# Reading mutations in an antibody against a Paenibacillus MarR family transcriptional regulator

Target sequence: MTRNDCTEQQILTLLNGLCNKIHHKFEHCTGISSSRLEILHELCGGIEVKQSMLQKHINIDNAAITRHLKQLEAEGMVTRRKNPDDNRETFVRLSDEGLEKIEGYKIEKENFIRQILKDFDDKEIPILADFLERMKHNISINKEL

Starting antibody Fv, numbered sequentially along each chain: VH: EVQLQQSGAELVKPGASVKLSCTASGFTYTPPYFHWVKQRPEKGLEWIGRIDTQTGKTKYDPKFQDKATITADTSSNTAYLQLSSLTSEDTAVYYCAGFAVDTGYYWGQGTTLTVSS VL: DIQMTQSPASLSASVGETVTITCRASGNALNAVAWYQQKQGKSPQLLVYNANRLADGVPSRFSGSGSGTQYSLKINSLQPEDFGSYYCQHHTPYGWTFGGGTKLEIK

Structure prediction before any mutation:
């Protein structure tokens, strides 16, 4: 192999670095972790859901979802209660305070995204999204990877 | 088997007040919210307000702020809608709605209120 | 408040056709959108909530989709029992708002 694929390796390094920076900076800039904000968005319809359904939709492990919900509950953002028919199930809903604060977090998330994308023009953004989606698709269907 | 059962039809005179009820059955827990909705044939569906059964807090559409009072009795899983100073504009079908986990919103059968001299 | 502009106001279609009803929200509804069927003299019956979650017992020929400000209800292969009125709803505890309704008539 005489060809050096520095650009291709750089893409993977940049993606990993970008993900690490996004994870680290998001909570600092917005006041809430991205996982906890996703939980709030799942609950924003004012409905009560099973904790297991939140875990499945957010696609995180059980210890992580439990930790996030305990934090949100301690901050008064959600309430939890046991299903009286099945003590293994926990129901979760937004509190009134949580529902009132979602719009503020949405604004902070939009500001964060705007800062990340500030040096892109409008035609570049959908192209970038398409490139990333193609990579995601290739990972999902290729069992040899 | 989850049901919202509403009180029967009412015929009342202008200026009176009325209290409608909505009882949840087939639940083993109190629904987190009870909502009330007004429907007149040509006006579609109008949200009146809701009560949070865990905190007791209410929220109303501004059009109904001075017309409606929503209360709940969590021991009986019953919500109430009181309508005051009735006029012919209050003639409508009134629905309650609640939420059941994994099923979504359930609606009662409706209560017909007729305000007539 | 987020207003829901529903279209069309009325719709005629034949059994076996596919129809789509749309609602445009005046702001981002955050997928808190439901769809109801209402037969004459009956209470509304939930079809879809949270934009795309089919309610228990609703036939799979019904589906909801959309995000942001644009939402739709699709009914595949219309059956005679599908005629009636349809409403979209923005459903948060701060307030519900309903679309103006769509009357679906079978030809």
């Amino acid at each position: 192999m005489t060809r050096n694929d520095c650009t291709e390796q750089q893409i993977l390094t940049l993606l990993n670095g970008l993900c690490n920076k996004i994870h680290h900076k998001f909570e600092h800039c917005t006041g809430i972790s991205s996982s906890r904000l996703e939980i709030l968005h799942e609950l924003c319809g004012g409905i009560e859901v099973k904790q297991s359904m939140l875990q499945k939709h957010i696609n995180i492990d059980n210890a992580a979802i439990t930790r996030h919900l305990k934090q949100l509950e301690a901050e008064g953002m959600v309430t939890r209660r046991k299903n009286p028919d099945d003590n293994r199930e926990t129901f979760v809903r937004l509190s009134d305070e949580g529902l009132e604060k979602i719009e503020g977090y949405k604004i902070e998330k939009e500001n964060f995204i705007r800062q990340i994308l500030k040096d892109f023009d409008d035609k570049e953004i959908p192209i970038l999204a398409d490139f990333l989606e193609r990579m995601k698709h290739n990972i999902s269907i290729n069992k040899e990877l | 088997e989850v049901q919202l059962q509403q009180s029967g039809a009412e015929l009342v005179k202008p200026g009176a007040s009325v209290k409608l009820s909505c009882t949840a059955s087939g639940f083993t827990y109190t629904p987190p919210y009870f909502h009330w909705v007004k429907q007149r044939p040509e006006k579609g569906l109008e949200w009146i307000g809701r009560i949070d059964t865990q905190t007791g807090k209410t929220k109303y559409d501004p059009k109904f702020q001075d017309k409606a009072t929503i209360t709940a009795d969590t021991s009986s899983n019953t919500a109430y809608l009181q309508l005051s100073s009735l006029t012919s504009e209050d003639t409508a079908v009134y629905y309650c709605a609640g939420f059941a986990v994994d099923t979504g919103y359930y609606w009662g059968q409706g209560t017909t209120l007729t305000v007539s001299s | 408040d987020i207003q829901m502009t529903q279209s069309p106001a009325s719709l005629s279609a034949s059994v076996g056709e596919t129809v789509t009803i749309t609602c445009r929200a005046s702001g981002n509804a955050l997928n808190a959108v439901a769809w109801y069927q209402q037969k004459q003299g009956k209470s509304p019956q939930l079809l879809v909530y949270n934009a795309n979650r089919l309610a228990d017992g609703v036939p799979s020929r019904f589906s909801g989709s959309g995000s942001g400000t644009q939402y739709s209800l699709k009914i595949n292969s219309l059956q005679p029992e599908d005629f009636g009125s349809y409403y979209c709803q923005h459903h948060t505890p701060y307030g519900w708002t309903f679309g103006g309704g769509t009357k679906l008539e079978i030809k």

Every structure and outcome here is predicted, and none is measured.

## Mutant 1

Problem: Light-chain A32 grazes target G45, while light-chain H91 packs against that loop glycine and hydrogen-bonds to its backbone. Would A32G with H91Y bind less well than the parent, the best design so far?

Solution: Yes, predicted binding weakens, and no reliable pose emerges. Tyrosine may be too long for histidine's backbone bond, but either mutation could be responsible.

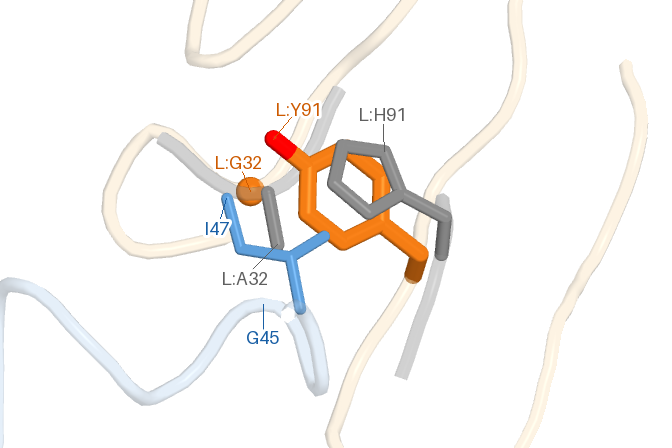
Light-chain H91Y and A32G, overlaid on the parent's pose near target G45 and I47, with old side chains gray, new ones orange and target residues blue. These views use one predicted model apiece and draw its polar contacts as dashes; the text follows the consensus of the predictions, so the two can differ.

## Mutant 2

Problem: Heavy-chain T30 hydrogen-bonds through its backbone to target R81, and light-chain T92 brushes target C44 and G45. Is the effect of T30W with T92F on predicted affinity positive, negative, or null?

Solution: Negative. The binding arrangement is uncertain, and either large ring might crowd the interface.

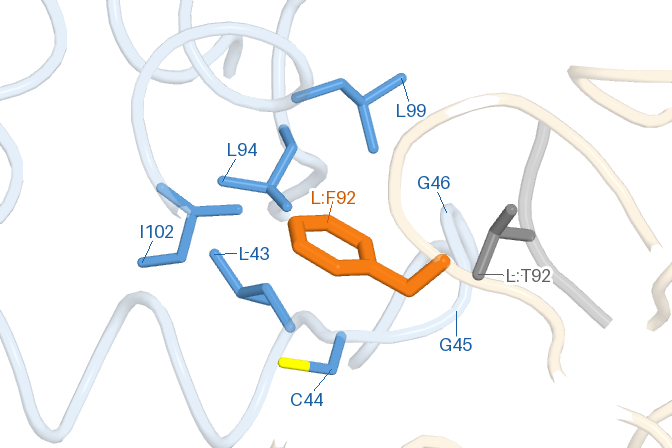
Light-chain T92F near target C44, G45 and L99.

## Mutant 3

Problem: Heavy-chain D52 forms a salt bridge with target R93, close to the like-charged target D96. Light-chain Y94 bonds to D96's backbone and packs against target L99 and E100. Do D52Y and Y94P help the antibody stick?

Solution: No, predicted binding is far worse, with no dependable pose. Tyrosine cannot form the salt bridge, a plausible cause, though proline may also distort CDR-L3.

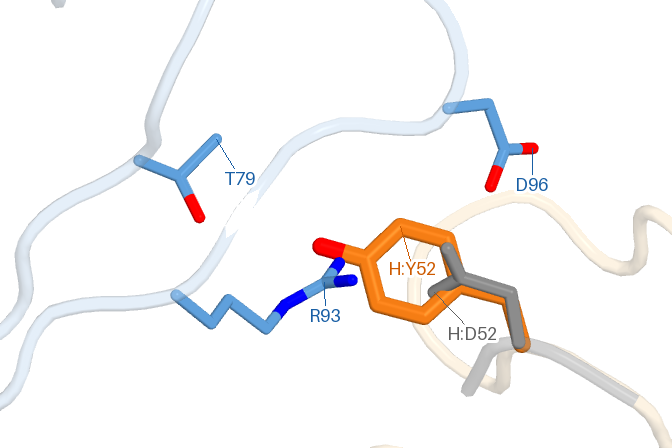
Heavy-chain D52Y, overlaid on the parent's pose near target R93 and D96.

## Mutant 4

Problem: Heavy-chain V101, in CDR-H3, rests against target E48, K50 and F91. Would V101P bind less well than the parent?

Solution: No, it is predicted to bind about as well, and the parent stays. Proline loses K50 but keeps E48 and F91, suggesting that another compact nonpolar residue suffices in this parent.

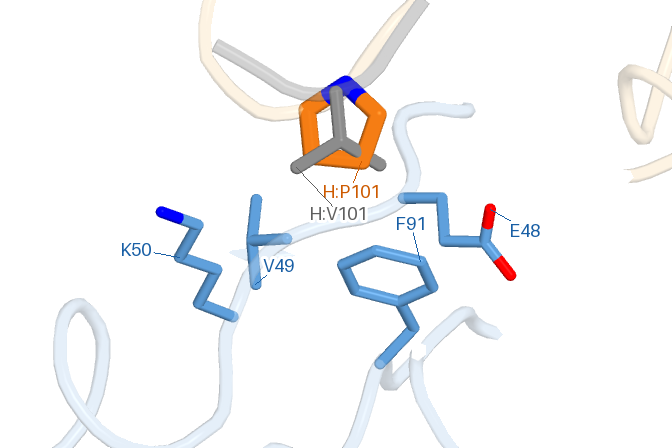
Heavy-chain V101P beside target E48, K50 and F91.

## Mutant 5

Problem: Heavy-chain Q54 packs against and hydrogen-bonds to target R93, while light-chain Y94 bonds to target D96's backbone. Is the predicted effect of Q54N with Y94F positive, negative, or null?

Solution: Negative, and the pose is unresolved. Asparagine may fall short of R93 and phenylalanine lacks tyrosine's hydroxyl, but their effects cannot be separated.

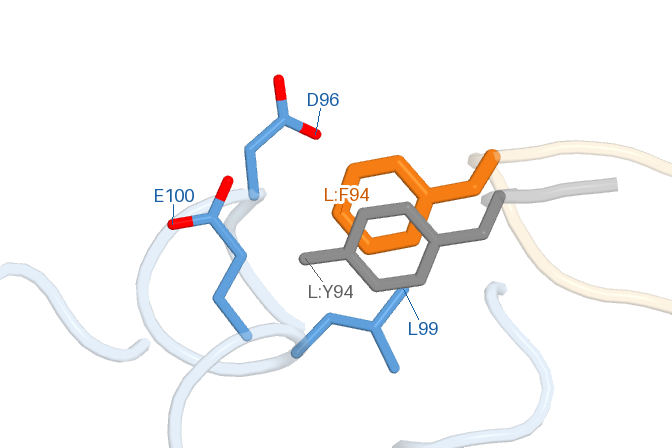
Light-chain Y94F near target D96, L99 and E100.

## Mutant 6

Problem: Heavy-chain V101 touches target E48, K50 and F91, and the light-chain framework residue Y49 lies against target I47. Does V101P with Y49W improve binding?

Solution: No, predicted binding stays roughly where it was, as does the parent. Proline trades K50 for target V49, and tryptophan still covers I47, so either ring seems adequate there.

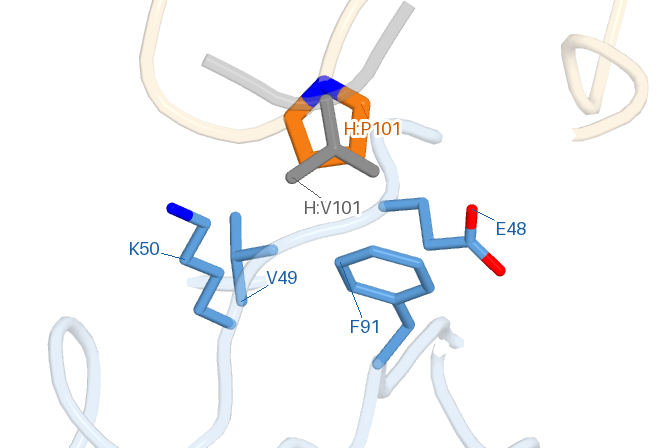
Heavy-chain V101P beside target E48, V49 and F91.

## Mutant 7

Problem: Heavy-chain D52 pairs with target R93, and light-chain L30 packs against K106 on a target helix. Would D52F with L30G bind less well?

Solution: Yes, predicted binding is much weaker, with no trustworthy pose. An aromatic again displaces the salt-bridging acid, although losing leucine's packing may contribute.

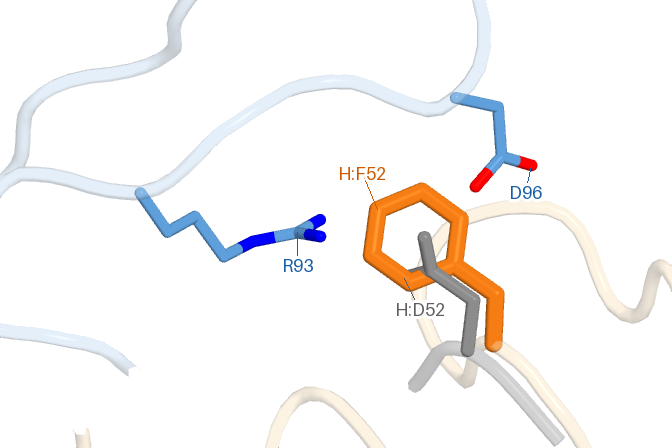
Heavy-chain D52F, overlaid on the parent's pose near target R93 and D96.

## Mutant 8

Problem: Heavy-chain Q54, in CDR-H2, hydrogen-bonds to R93 on a target strand. Is the predicted effect of Q54E positive, negative, or null?

Solution: Null, so the parent stays. Glutamate forms a salt bridge with R93, but a second acid may add little where heavy-chain D52 already pairs with that charge.

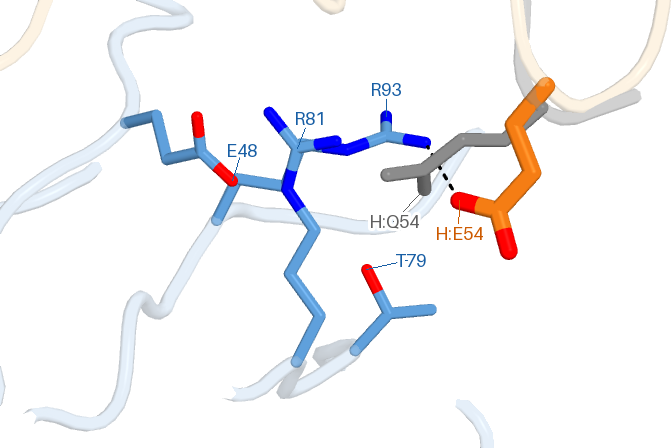
Heavy-chain Q54E near target R81 and R93.

## Mutant 9

Problem: Heavy-chain T28 touches and hydrogen-bonds to target D85, and light-chain Y94 contacts target D96, L99 and E100. Does T28G with Y94S make the antibody stick better?

Solution: Yes, predicted binding improves, and this becomes the parent. Glycine only skims target P84 and D85, and serine skims L99. Heavy-chain D102 exchanges its salt bridge with target K50 for a bond to that residue's backbone, and light-chain T92 gains L99. Smaller side chains may let neighbouring loops settle, though neither mutation is tested alone.

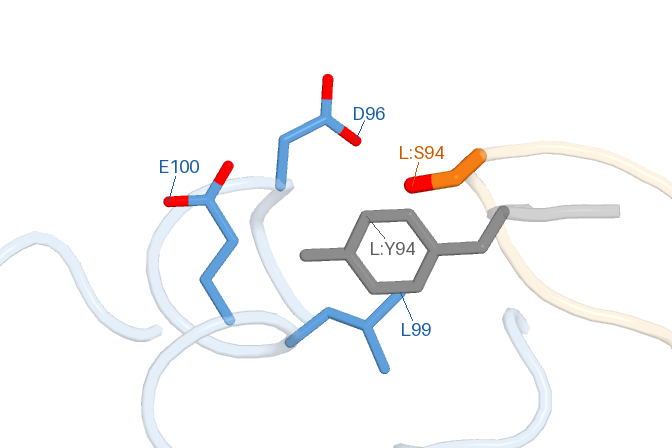
Light-chain Y94S near target D96, L99 and E100.

## Mutant 10

Problem: Heavy-chain A100 has no lasting target contact, and light-chain T92 now packs against target L99. Would A100K with T92L bind less well?

Solution: No, it is predicted to bind better, and both mutations carry forward. Leucine packs against target G45, lysine makes no stable contact, and heavy-chain D102 returns to its salt bridge with target K50. Flexible leucine may fit where phenylalanine might not, but lysine could also help indirectly.

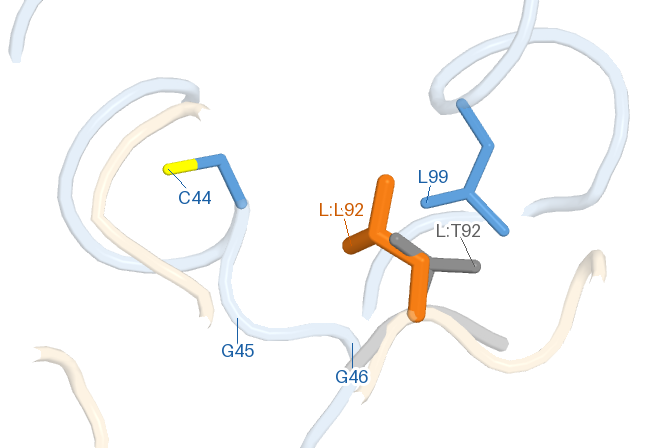
Light-chain T92L near target G45 and L99.

## Mutant 11

Problem: Heavy-chain V101 now touches target E48, V49, K50 and F91. In this parent, is the predicted effect of V101P positive, negative, or null?

Solution: Negative. Proline keeps only E48 and F91, and heavy-chain Y33 loses its bond to target R93. The formerly neutral mutation may cost more now that valine fits more fully.

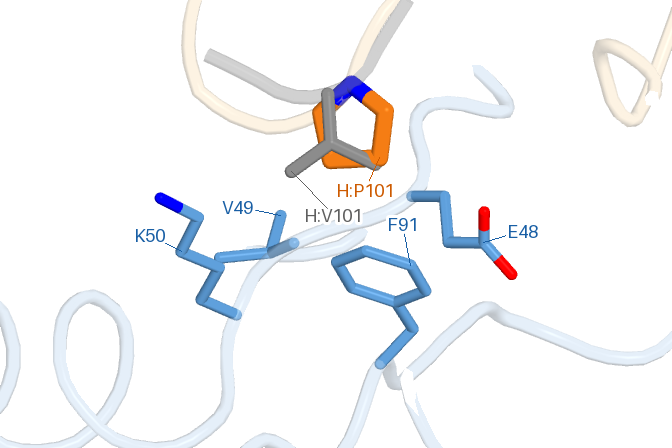
Heavy-chain V101P beside target E48, V49, K50 and F91.

## Mutant 12

Problem: Heavy-chain G28 lies at the fringe of target P84 and D85, while heavy-chain V101 covers target E48, V49, K50 and F91. Does G28R with V101I improve binding?

Solution: No, predicted binding worsens. Arginine forms a salt bridge with D85, but isoleucine loses V49, and light-chain Y49 leaves target I47. Added bulk at either site may shift the fit.

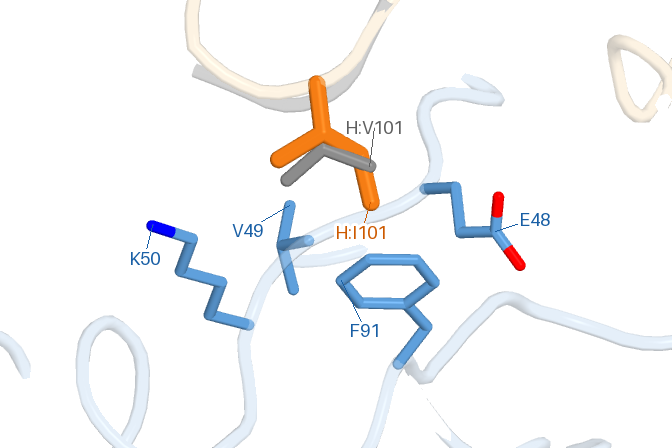
Heavy-chain V101I beside target E48, V49, K50 and F91.

## Mutant 13

Problem: Heavy-chain F99, in CDR-H3, packs against target I47. Would F99S bind less well?

Solution: No, it is predicted to bind better and becomes the parent. Serine still touches I47, while heavy-chain D102 gives up its salt bridge and bonds to the backbone of target E48 and K50. Removing the ring probably lets CDR-H3 lie closer along this target loop.

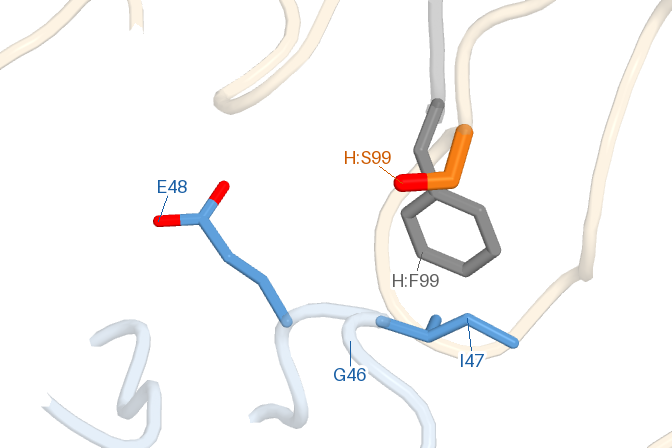
Heavy-chain F99S near target G46, I47 and E48.

## Mutant 14

Problem: Heavy-chain D52 pairs with target R93, and light-chain A32 brushes target C44 and G45. Is the predicted effect of D52N with A32Y positive, negative, or null?

Solution: Strongly negative. Tyrosine hydrogen-bonds to target H41 and K106, and asparagine to target D96. However, the R93 salt bridge disappears, as does the one between heavy-chain R50 and D96. Lost charge pairing may outweigh the new bonds, or tyrosine may displace the antibody.

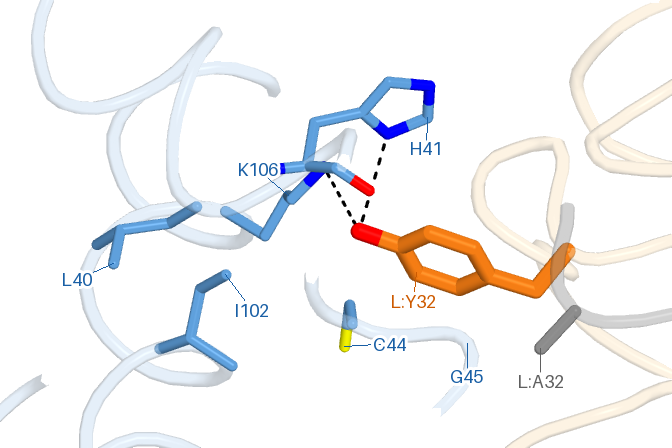
Light-chain A32Y near target H41, C44 and K106.

## Mutant 15

Problem: Heavy-chain D102 bonds to the backbone of target E48 and K50 and packs against V49, K50 and M53. Light-chain A32 grazes target C44 and G45. Do D102Y and A32I help the antibody stick?

Solution: No, predicted binding is far worse, and no convincing pose emerges. Either larger side chain could disrupt the close approach to the target loop.

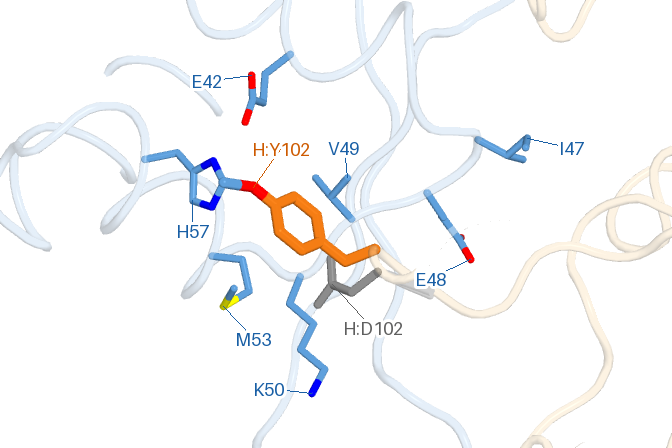
Heavy-chain D102Y near target E48, K50 and M53.

## Mutant 16

Problem: Heavy-chain Y105 packs against target I47 and hydrogen-bonds to target G45's backbone. Would Y105R bind less well?

Solution: Yes, predicted binding is much weaker, and the pose is uncertain. Flexible, charged arginine probably cannot replace a ring that covers isoleucine while positioning a hydroxyl.

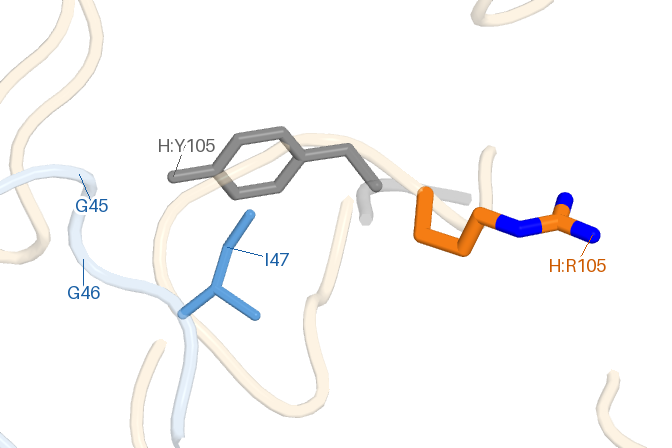
Heavy-chain Y105R, overlaid on the parent's pose near target G45 and I47.

## What the target wants

Mutant 13 is best overall, carrying heavy-chain T28G, F99S and A100K and light-chain T92L and Y94S. Its predicted binding is far better than the starting antibody's, with moderate confidence in the interface.

Final sequence: VH: EVQLQQSGAELVKPGASVKLSCTASGFGYTPPYFHWVKQRPEKGLEWIGRIDTQTGKTKYDPKFQDKATITADTSSNTAYLQLSSLTSEDTAVYYCAGSKVDTGYYWGQGTTLTVSS VL: DIQMTQSPASLSASVGETVTITCRASGNALNAVAWYQQKQGKSPQLLVYNANRLADGVPSRFSGSGSGTQYSLKINSLQPEDFGSYYCQHHLPSGWTFGGGTKLEIK

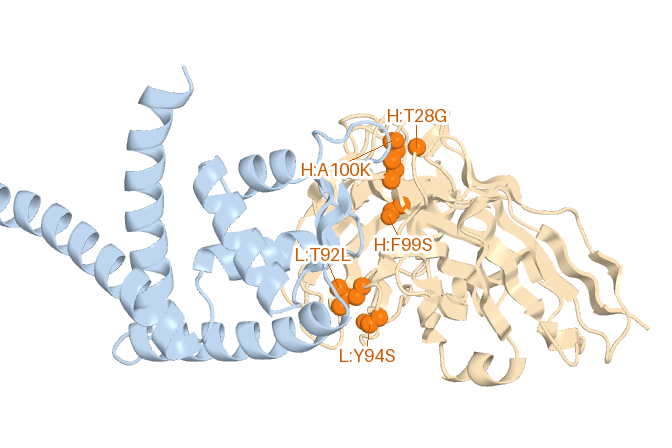
The final complex, with the target pale blue, the antibody pale orange and the mutated side chains as orange spheres.

The predictions favor a close fit along the target's G45–K50 loop. Single mutations support small serine at heavy-chain 99, tyrosine at 105 and, in the later parent, valine over proline at 101. Heavy-chain D102 and light-chain H91 bond to this loop's backbone, and an aromatic at light-chain 49 covers target I47.

Nearby, the predictions favor complementary charges: heavy-chain D52 against target R93, and heavy-chain R50 against target D96. Glutamine or glutamate serves at heavy-chain 54. Paired mutations tentatively support small residues at heavy-chain 28 and light-chain 94, and leucine at light-chain 92.

The predictions disfavor arginine at heavy-chain 105 and, with a second mutation always present, replacing heavy-chain D52 or D102 or light-chain A32. Added bulk or an extra salt bridge is no guarantee of better predicted binding.